# Design review: a minibinder for a Nocardioidaceae flavodoxin-like protein

## The target and its site

The target was a flavodoxin-like domain-containing protein from Nocardioidaceae, and the sequence used may be a single domain of it.

Target sequence: MRGVVVYESMFGNTEQVARAIAAGLADANAEAASVDVGHLVADDLVGCDLLVVGAPTHVFSLSRVRTREDAVRQGADPNRARTGVREWLGTLDTAFPHAHDRPPAAVFDTRAHQTRHLPGSASGRTGRVLRARGFSIVDRASFFVLDLKGPLAEGELDRARAWGRSLSDSAGADGAPPQDQRLR

The site consisted largely of two loop segments, flanked by arginine-bearing helices. Against it lay a 69-residue helical minibinder.

Starting design: DDDDEDYEDAKEFFEAAKEFFENPDNLKEAEELYKLLISELYSVKEEFPEIGEELEKVLKAFYERYLKR

Folding the sequences together gives this model.
């Protein structure tokens, strides 16, 4: 089983979570890769049996170019501003041209701890788009940062690795769709 | 449409935030959220002017009622 973790990260927090998830998949004996969405090429997705997509939540949703340009002005790497998960999701027909062959997917985000009681997340938006494109969503998770630039809350990388291990079971042999209501 | 979904997500967030600030169950958590949203207010107003203006009014009223001495 090959899992691919596609992520957007402006300050490194989501990248750390993505790498931890990939490590969790590897703990469960999956072939695993994590790839920054801005550097993603078609070969990265060849043989993908589980697609994992993650992005930071910008207040309540996925970033736009203007949001990422603002992050660059605040010190983020300019090379991360050109393409985000939002733009990549608009290209899914190219990446996965046959809707019936689309693998199961999981979604995650990083979000400010202060917003934990409010609706809206990058993973919620990502999940809606993927489901509309014929992907089954097997799970969803949020990982909290203490401030918009980080750091991640204590224990979140361990939790991300554990989540990655659990995803291998969800995407296992016959890959049943999730019964979970959390994607709402 | 992507812009329509963004507006609906923003509206849902703002309505929940408004309720959170008008009758806060936990003032410490409300102050934490207040500080975060003040730092984001300019961006919200730029992208969603009507929502941003209402958010600013809510944040100002919260400050005056609970934080100002």
């Amino acid at each position: 089983m090959r899992g691919v973790v596609v992520y957007e990260s402006m300050f490194g927090n989501t990248e750390q979570v993505a790498r931890a998830i990939a490590a969790g998949l590897a703990d469960a004996n999956a072939e695993a890769a994590s790839v920054d969405v801005g550097h993603l090429v078609a070969d990265d997705l060849v043989g993908c049996d589980l697609l994992v997509v993650g992005a930071p939540t910008h207040v309540f949703s996925l970033s736009r170019v203007r949001t990422r340009e603002d992050a660059v002005r605040q010190g983020a790497d300019p090379n991360r501003a050109r393409t985000g998960v939002r733009e990549w999701l608009g290209t899914l027909d190219t990446a996965f041209p046959h809707a019936h062959d689309r693998p199961p997917a999981a979604v995650f985000d990083t979000r400010a701890h202060q917003t934990r009681h409010l609706p809206g997340s990058a993973s919620g938006r990502t999940g809606r788009v993927l489901r509309a494109r014929g992907f089954s969503i097997v799970d969803r998770a949020s990982f909290f940062v203490l401030d918009l630039k980080g750091p991640l809350a204590e224990g979140e990388l361990d939790r991300a690795r554990a989540w990655g291990r659990s995803l291998s079971d969800s995407a296992g042999a016959d890959g049943a769709p999730p019964q979970d209501q959390r994607l709402r | 449409d992507d812009d329509d979904e963004d507006y609906e997500d923003a509206k849902e967030f703002f309505e929940a935030a408004k309720e959170f600030f008008e009758n806060p169950d936990n003032l410490k958590e409300a102050e934490e959220l207040y500080k975060l949203l003040i730092s984001e207010l300019y961006s919200v107003k730029e992208e969603f002017p009507e929502i941003g203006e209402e958010l600013e009014k809510v944040l100002k009223a919260f400050y005056e009622r609970y934080l100002k001495r």

All structures and binding outcomes here were computed, and none was measured.

At the start, acidic residues on the binder's helix 1 formed salt bridges with target Arg64, Arg86, Arg125 and Arg128. Further along that helix, binder Ala10, Phe13 and Ala16 met a nonpolar surface made of target Val59, Phe60, Leu118 and Pro119. Helix 2 ran from target Gln114, Thr115 and Arg116 toward Val59 and Arg64. Each step edited the binder and was compared with the working design, the best one up to that point.

## Helix 1 and the outer face of helix 2

Step 1 tested Tyr42Pro, and the predicted verdict was neutral. Neither residue made a lasting target contact from this helix 2 position, while binder Glu29 gained packing against target Arg116. Proline usually strains a helix, so the result said little for it as a design choice. It was not kept.

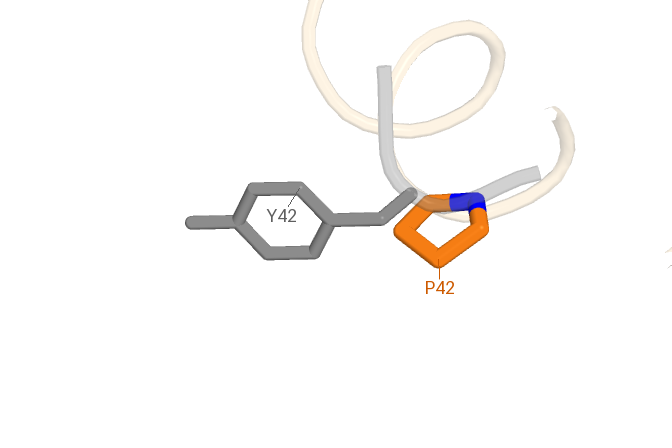
Tyr42Pro is shown with the old side chain in gray and the new one in orange; target residues, blue in the close-ups, are too distant to appear here. Each close-up shows one of several predicted models, with close polar atoms joined by dashes; the text follows the consensus of the predictions, so the two can differ.

With Asp4Glu + Glu5Ala in step 2, the complex was expected to be about as stable as before. Position 4 made no sustained contact in either form. Glu5 had lain against target Arg125 and formed a salt bridge with it, whereas alanine only grazed it. Other binder carboxylates also paired with that arginine and may have covered the loss. The working design stayed unchanged.

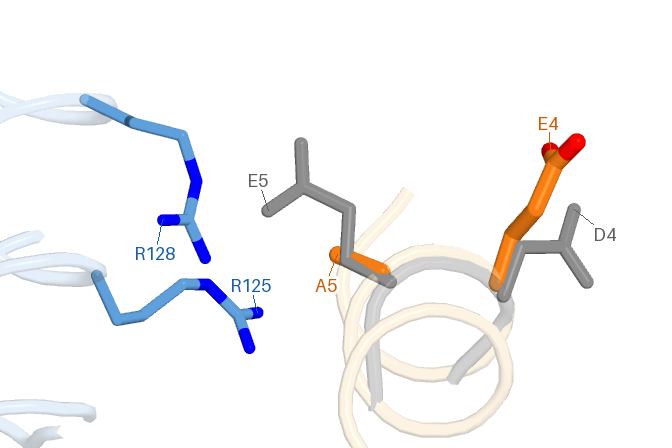
Asp4Glu + Glu5Ala is shown with target Arg125 and Arg128.

The Ala10Leu + Glu32Asp variant of step 3 had an estimated affinity close to that of the working design. Leucine rested on target Phe60 as alanine had, and the shorter Asp32 kept a faint contact with target Gln114 but none with Arg116. Binder Leu36 lost its packing with Gln114, and binder Phe48 with Phe60. The added bulk reached no new partner, and both edits were dropped.

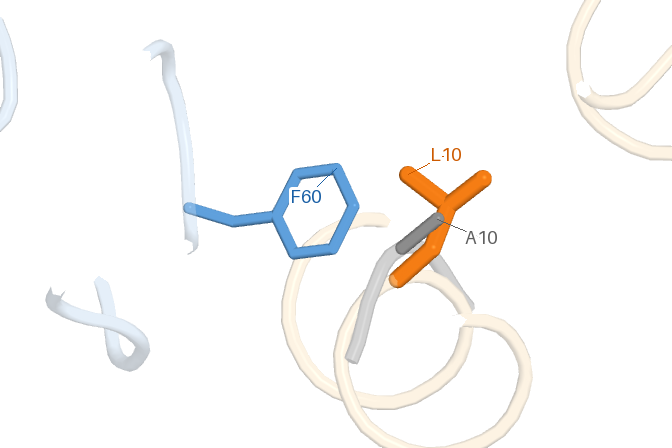
Ala10Leu is shown beside target Phe60.

## The target segment from Ala112 to Leu118

Step 4 introduced Leu36Phe, and the target was predicted to be held more tightly. Leucine, on helix 2, had packed only against target Gln114, while phenylalanine covered Ala112, Gln114 and Thr115. The broad, flat ring probably buried more of this segment, whose polar side chains also offer nonpolar carbon. As the only edit, it could take the credit, and Phe36 entered the working design.

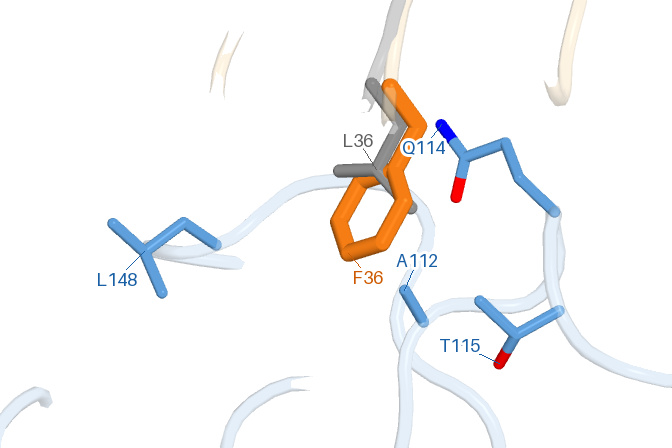
Leu36Phe is shown with target Ala112, Gln114, Thr115 and Leu148.

For Phe20Ile in step 5, the computed verdict was neutral. The helix 1 ring had leaned on target His117, and isoleucine leaned on Leu118 instead. Binder Ala17 also reached Leu118, but binder Glu29 lost its hydrogen bond to His117. This looked like an even exchange, and Phe20 stayed.

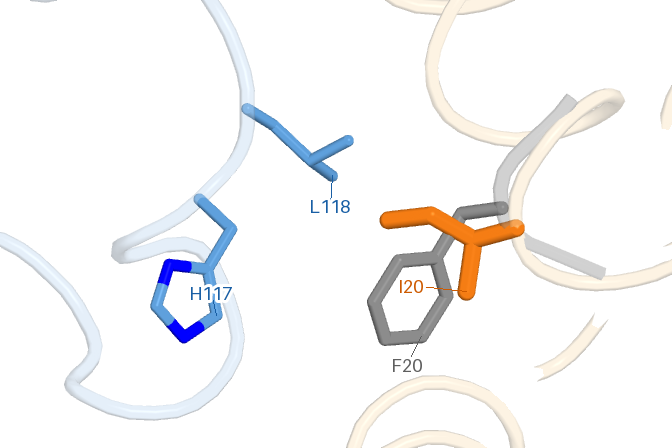
Phe20Ile is shown with target His117 and Leu118.

Given Glu5Ala + Phe20Val in step 6, the modelled complex was about as stable as before. Ala5 gave up the salt bridge to target Arg125, and Val20 left His117 and merely brushed Leu118. Binder Asp9 lost its own bridge to Arg125, Glu29 its hydrogen bond to His117, and Leu33 its packing with target Thr115. The contacts did not explain why these losses cost so little. Neither edit was retained.

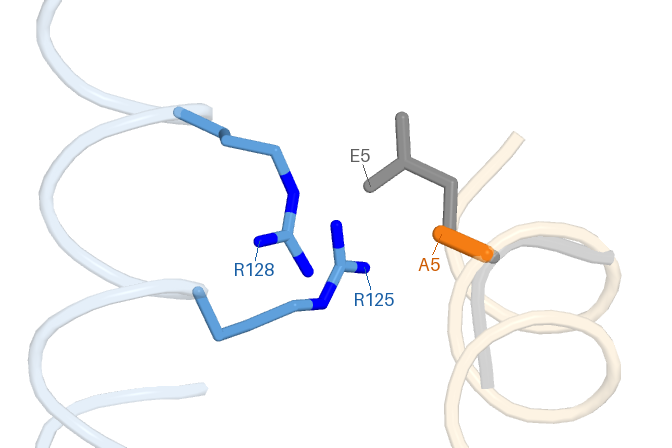
Glu5Ala is shown with target Arg125 and Arg128.

## Helix 2 beside target Val59

The Asp1Ser + Glu47Leu variant of step 7 was estimated to have higher affinity than the working design. Position 1 had no lasting target contact before or after. Position 47 exchanged a salt bridge with target Arg64 for packing against Val59. Binder Val44 gained contact with target Phe60, and binder Phe13 shifted from Val59 to Thr115, while binder Asp9 and Glu40 lost their packing with Phe60 and Val59, respectively.

Burying leucine against valine could well be worth more than an ion pair competing with water. Leu47 was therefore the likelier contributor, although no variant separated it from Ser1. Both were carried forward.

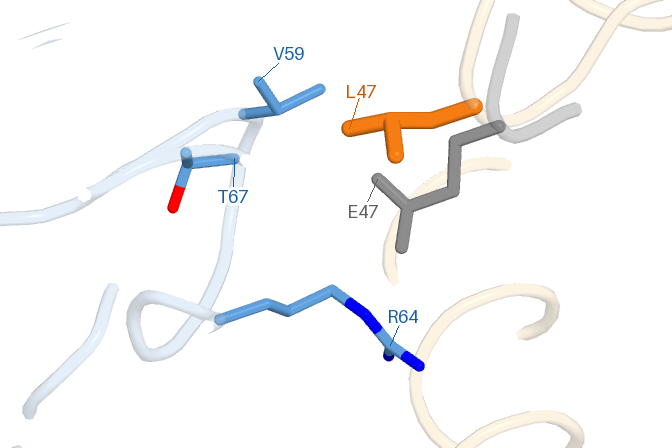
Glu47Leu is shown with target Val59, Arg64 and Thr67.

With Glu40Gln + Ser43Met in step 8, the target was predicted to be gripped more tightly. Position 40 traded a marginal contact with target Val59 for an equally marginal one with Leu148. Ser43 had scarcely reached Val59, but methionine packed against it and extended to target Arg66, Thr67 and Asp70. Binder Glu46 also settled against Arg66.

A long, flexible side chain seemed well suited to this stretch between a loop and a target helix. The contacts pointed to Met43, though Gln40 may have shared in the gain. Both joined the working design.

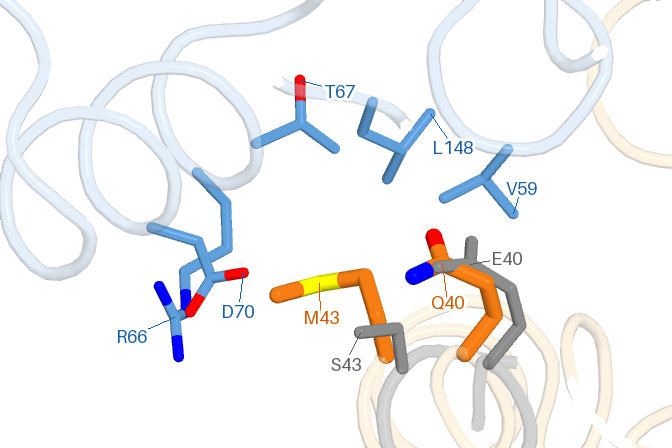
Glu40Gln + Ser43Met is shown with target Val59, Arg66, Thr67, Asp70 and Leu148.

Step 9 tried Glu12Asp + Met43Tyr, and the predicted verdict was a loss. Shortening position 12 left little of its contact with target Pro119. Tyrosine kept target Val59 and Thr67 but no longer packed on Arg66 or Asp70. Elsewhere, the hydrogen bond to target Ser61 passed from binder Asp9 to Asp6, and binder Phe13 and Gln40 gained Val59. Binder Phe20 lost target Leu118, and Leu33 lost Gln114.

The rigid ring may have followed the surface less well than methionine, but the shorter Asp12 could also have been responsible. Both edits were discarded.

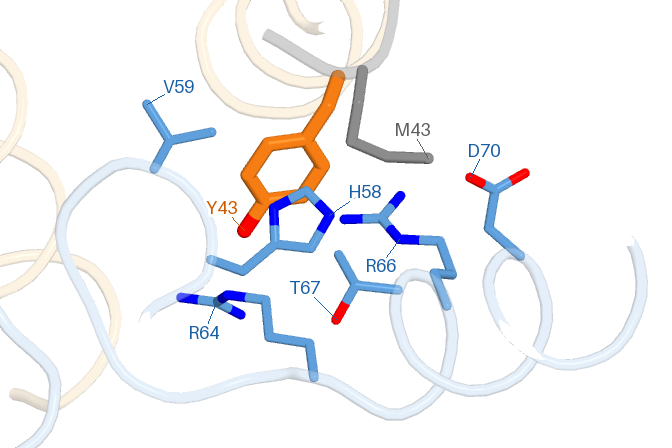
Met43Tyr is shown with nearby target residues including Val59, Arg66, Thr67 and Asp70.

## Polar contacts around the site

With Asp3Glu + Phe20Tyr in step 10, the complex was expected to be about as stable as the working design's. Position 3 lost a faint contact with target Arg64. Phe20 had by now been packing on both target His117 and Leu118, yet tyrosine held neither, and the hydrogen bond from binder Glu29 to His117 disappeared. As with isoleucine and valine, position 20 appeared to contribute little. The pair was set aside.

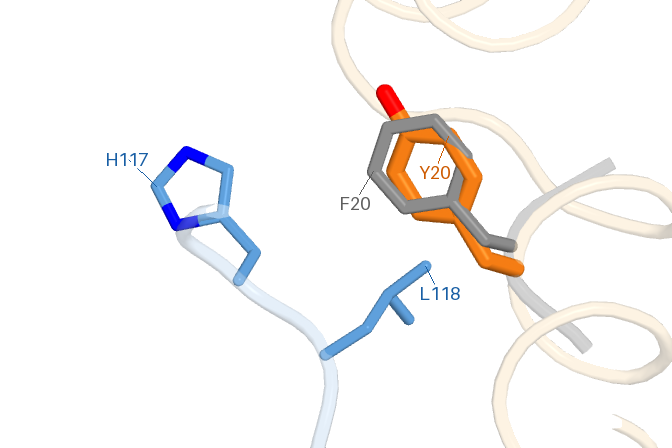
Phe20Tyr is shown with target His117 and Leu118.

Step 11 made Glu29Asp + Glu32Asp, with an estimated affinity near that of the working design. Asp29 preserved the salt bridge to target Arg116 but not the hydrogen bond to His117. Position 32, which had skimmed target His113, Gln114 and Arg116, now skimmed only Gln114. The shorter acids apparently sufficed on this part of helix 2, but brought no advantage and were not adopted.

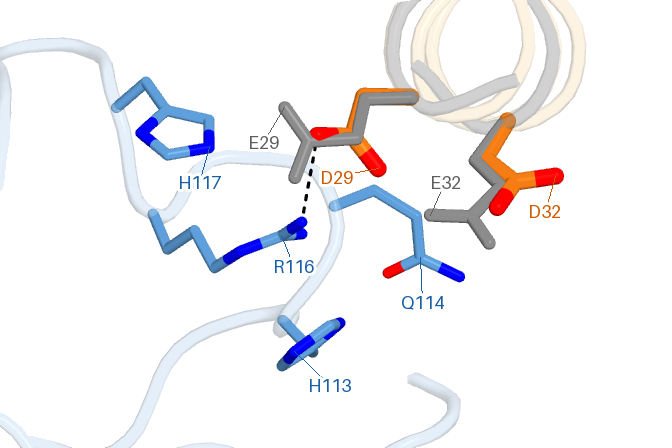
Glu29Asp + Glu32Asp is shown with target His113, Gln114, Arg116 and His117.

When step 12 applied Glu5Ala alone, the target was predicted to be held about equally tightly. Alanine again gave up the packing and salt bridge with target Arg125. In isolation, this indicated that the bridge was dispensable, probably because binder Asp2, Asp6 and Asp9 engaged the same arginine. Glu5 remained in the working design.

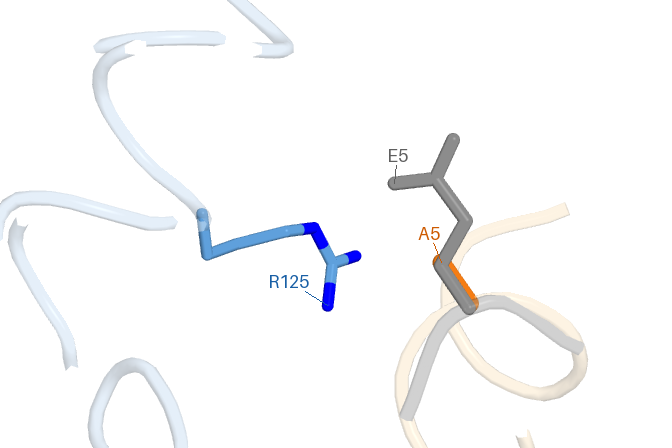
Glu5Ala is shown beside target Arg125.

Phe36Tyr, in step 13, received a neutral verdict in the predictions. In the current working design, Phe36 contacted target Leu148 as well as Ala112, Gln114 and Thr115. Tyrosine kept the last three and lost Leu148. Since both rings covered more of that segment than leucine had, the shared aromatic face was probably what mattered. Phe36 was retained.

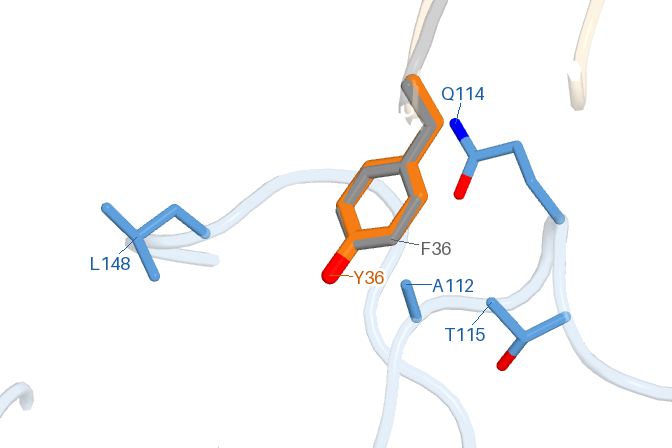
Phe36Tyr is shown with target Ala112, Gln114, Thr115 and Leu148.

With Glu29Asp + Tyr42Met in step 14, the modelled stability of the complex hardly changed. This time Asp29 kept both the salt bridge to target Arg116 and the hydrogen bond to His117, so that bond did not strictly require glutamate's reach. Met42 lost tyrosine's slight touch on target Asp70, and binder Leu33 came off Gln114. Position 42 again looked peripheral, and neither edit was kept.

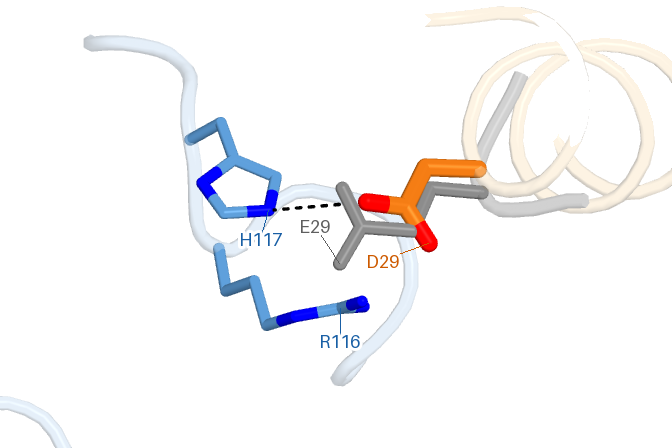
Glu29Asp is shown with target Arg116 and His117.

## Packing around target Leu118 and Pro119

The Asp3Ser + Leu33Thr variant of step 15 had a computed affinity similar to the working design's. Position 3 stayed in faint contact with target Arg64, against which binder Asp6 now packed. Leu33 had covered target Gln114, Thr115 and Leu118, whereas threonine hydrogen-bonded to the Gln114 backbone. A loop's exposed backbone is a natural partner for a hydroxyl, which may have offset the lost packing. The edits were not taken forward.

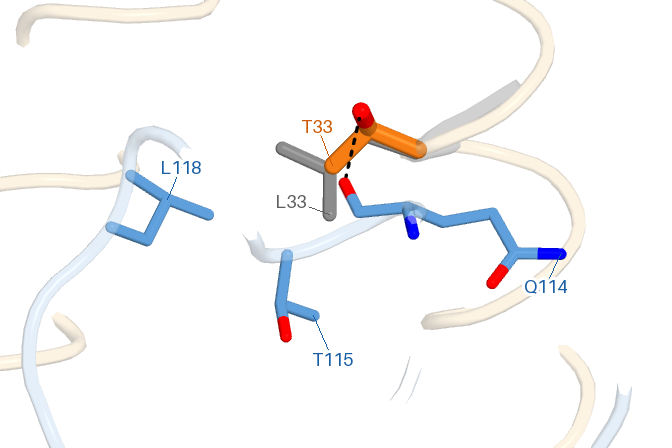
Leu33Thr is shown with target Gln114, Thr115 and Leu118.

With Leu33Ala + Tyr42Gly in step 16, the predicted hold on the target was much the same. Alanine only brushed target Gln114 and Thr115, and glycine lost the marginal contact with Asp70. Binder Leu37 reached Thr115 and binder Glu5 bridged to target Arg128, while Phe20 left His117. Because alanine offered no hydroxyl, position 33 seemed broadly tolerant, perhaps with help from its neighbours. The working design was unchanged.

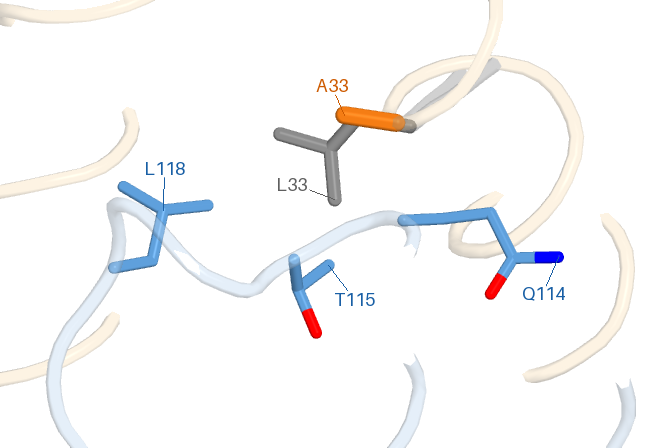
Leu33Ala is shown with target Gln114, Thr115 and Leu118.

Step 17 tested Ala16Ser, and the computed verdict was neutral. Serine sat against target Pro119 just as alanine had, and binder Phe20 lost contact with Leu118. The hydroxyl gained no hydrogen bond to this nonpolar part of the target, and Ala16 stayed.

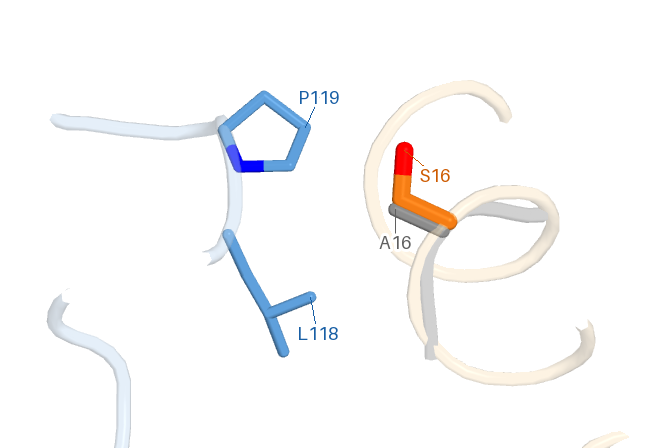
Ala16Ser is shown with target Leu118 and Pro119.

Given Glu12Phe + Ala16Val in step 18, the complex was expected to be about as stable as before. Phe12 replaced glutamate against target Pro119, and Val16 reached Leu118 as well as Pro119. Binder Phe20 lost target His117, and Leu33 lost Gln114. The extra nonpolar bulk seemed to redistribute packing more than add to it, and the pair was not kept.

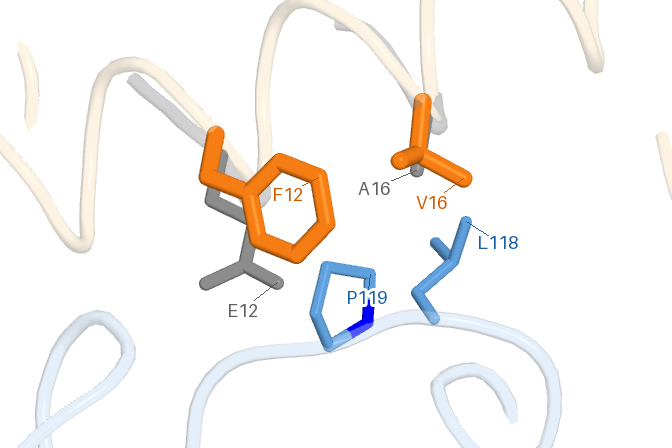
Glu12Phe + Ala16Val is shown with target Leu118 and Pro119.

## The resulting complex

The best design was the one from step 8, carrying Asp1Ser + Leu36Phe + Glu40Gln + Ser43Met + Glu47Leu. It was predicted to bind far better than the starting design, and its interface was modelled with confidence.

Final design: SDDDEDYEDAKEFFEAAKEFFENPDNLKEAEELYKFLISQLYMVKELFPEIGEELEKVLKAFYERYLKR

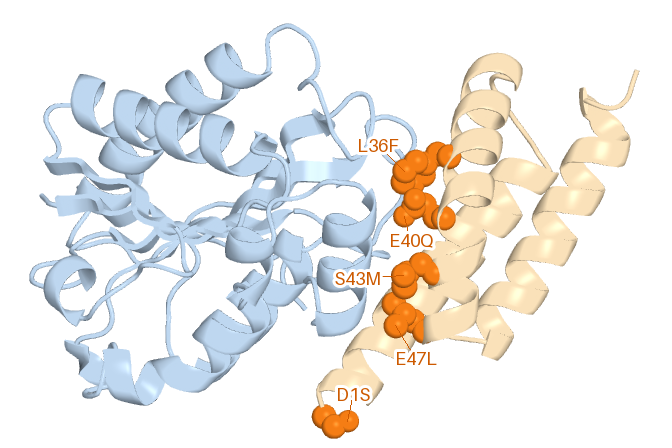
The whole final complex is shown with the target in pale blue, the binder in pale orange and the side chains that differ from the start as orange spheres.

## What this target wants from a binder

The predictions favored broad nonpolar coverage from helix 2. The clearest case was an aromatic ring at binder position 36, phenylalanine or tyrosine, across target Ala112, Gln114 and Thr115. They also favored a long, flexible methionine at 43, spanning target Val59, Arg66, Thr67 and Asp70, and leucine at 47 against Val59, although each arrived with a companion edit.

Around these positions, the favored design kept binder Ala10, Phe13 and Val44 on target Phe60, with Phe13 also on Leu118. Binder Asp2, Asp6 and Asp9 met the cluster of target Arg64, Arg86, Arg125 and Arg128, and acids at 29 and 46 paired with Arg116 and Arg66. Of these acids only position 29 was edited, and it always kept its charge, so their individual worth remained unknown.

The predictions argued against combining tyrosine at 43 with aspartate at 12, and against returning to leucine at 36. They showed no benefit from the bulkier residues tried at 10, 12 and 16, and little sensitivity to the substitutions at 3, 4, 5, 20, 32, 33 and 42. What they favored most was uncharged side chains large enough to reach incompletely covered surface near target Val59 and Gln114, with the acids facing the arginine cluster left in place.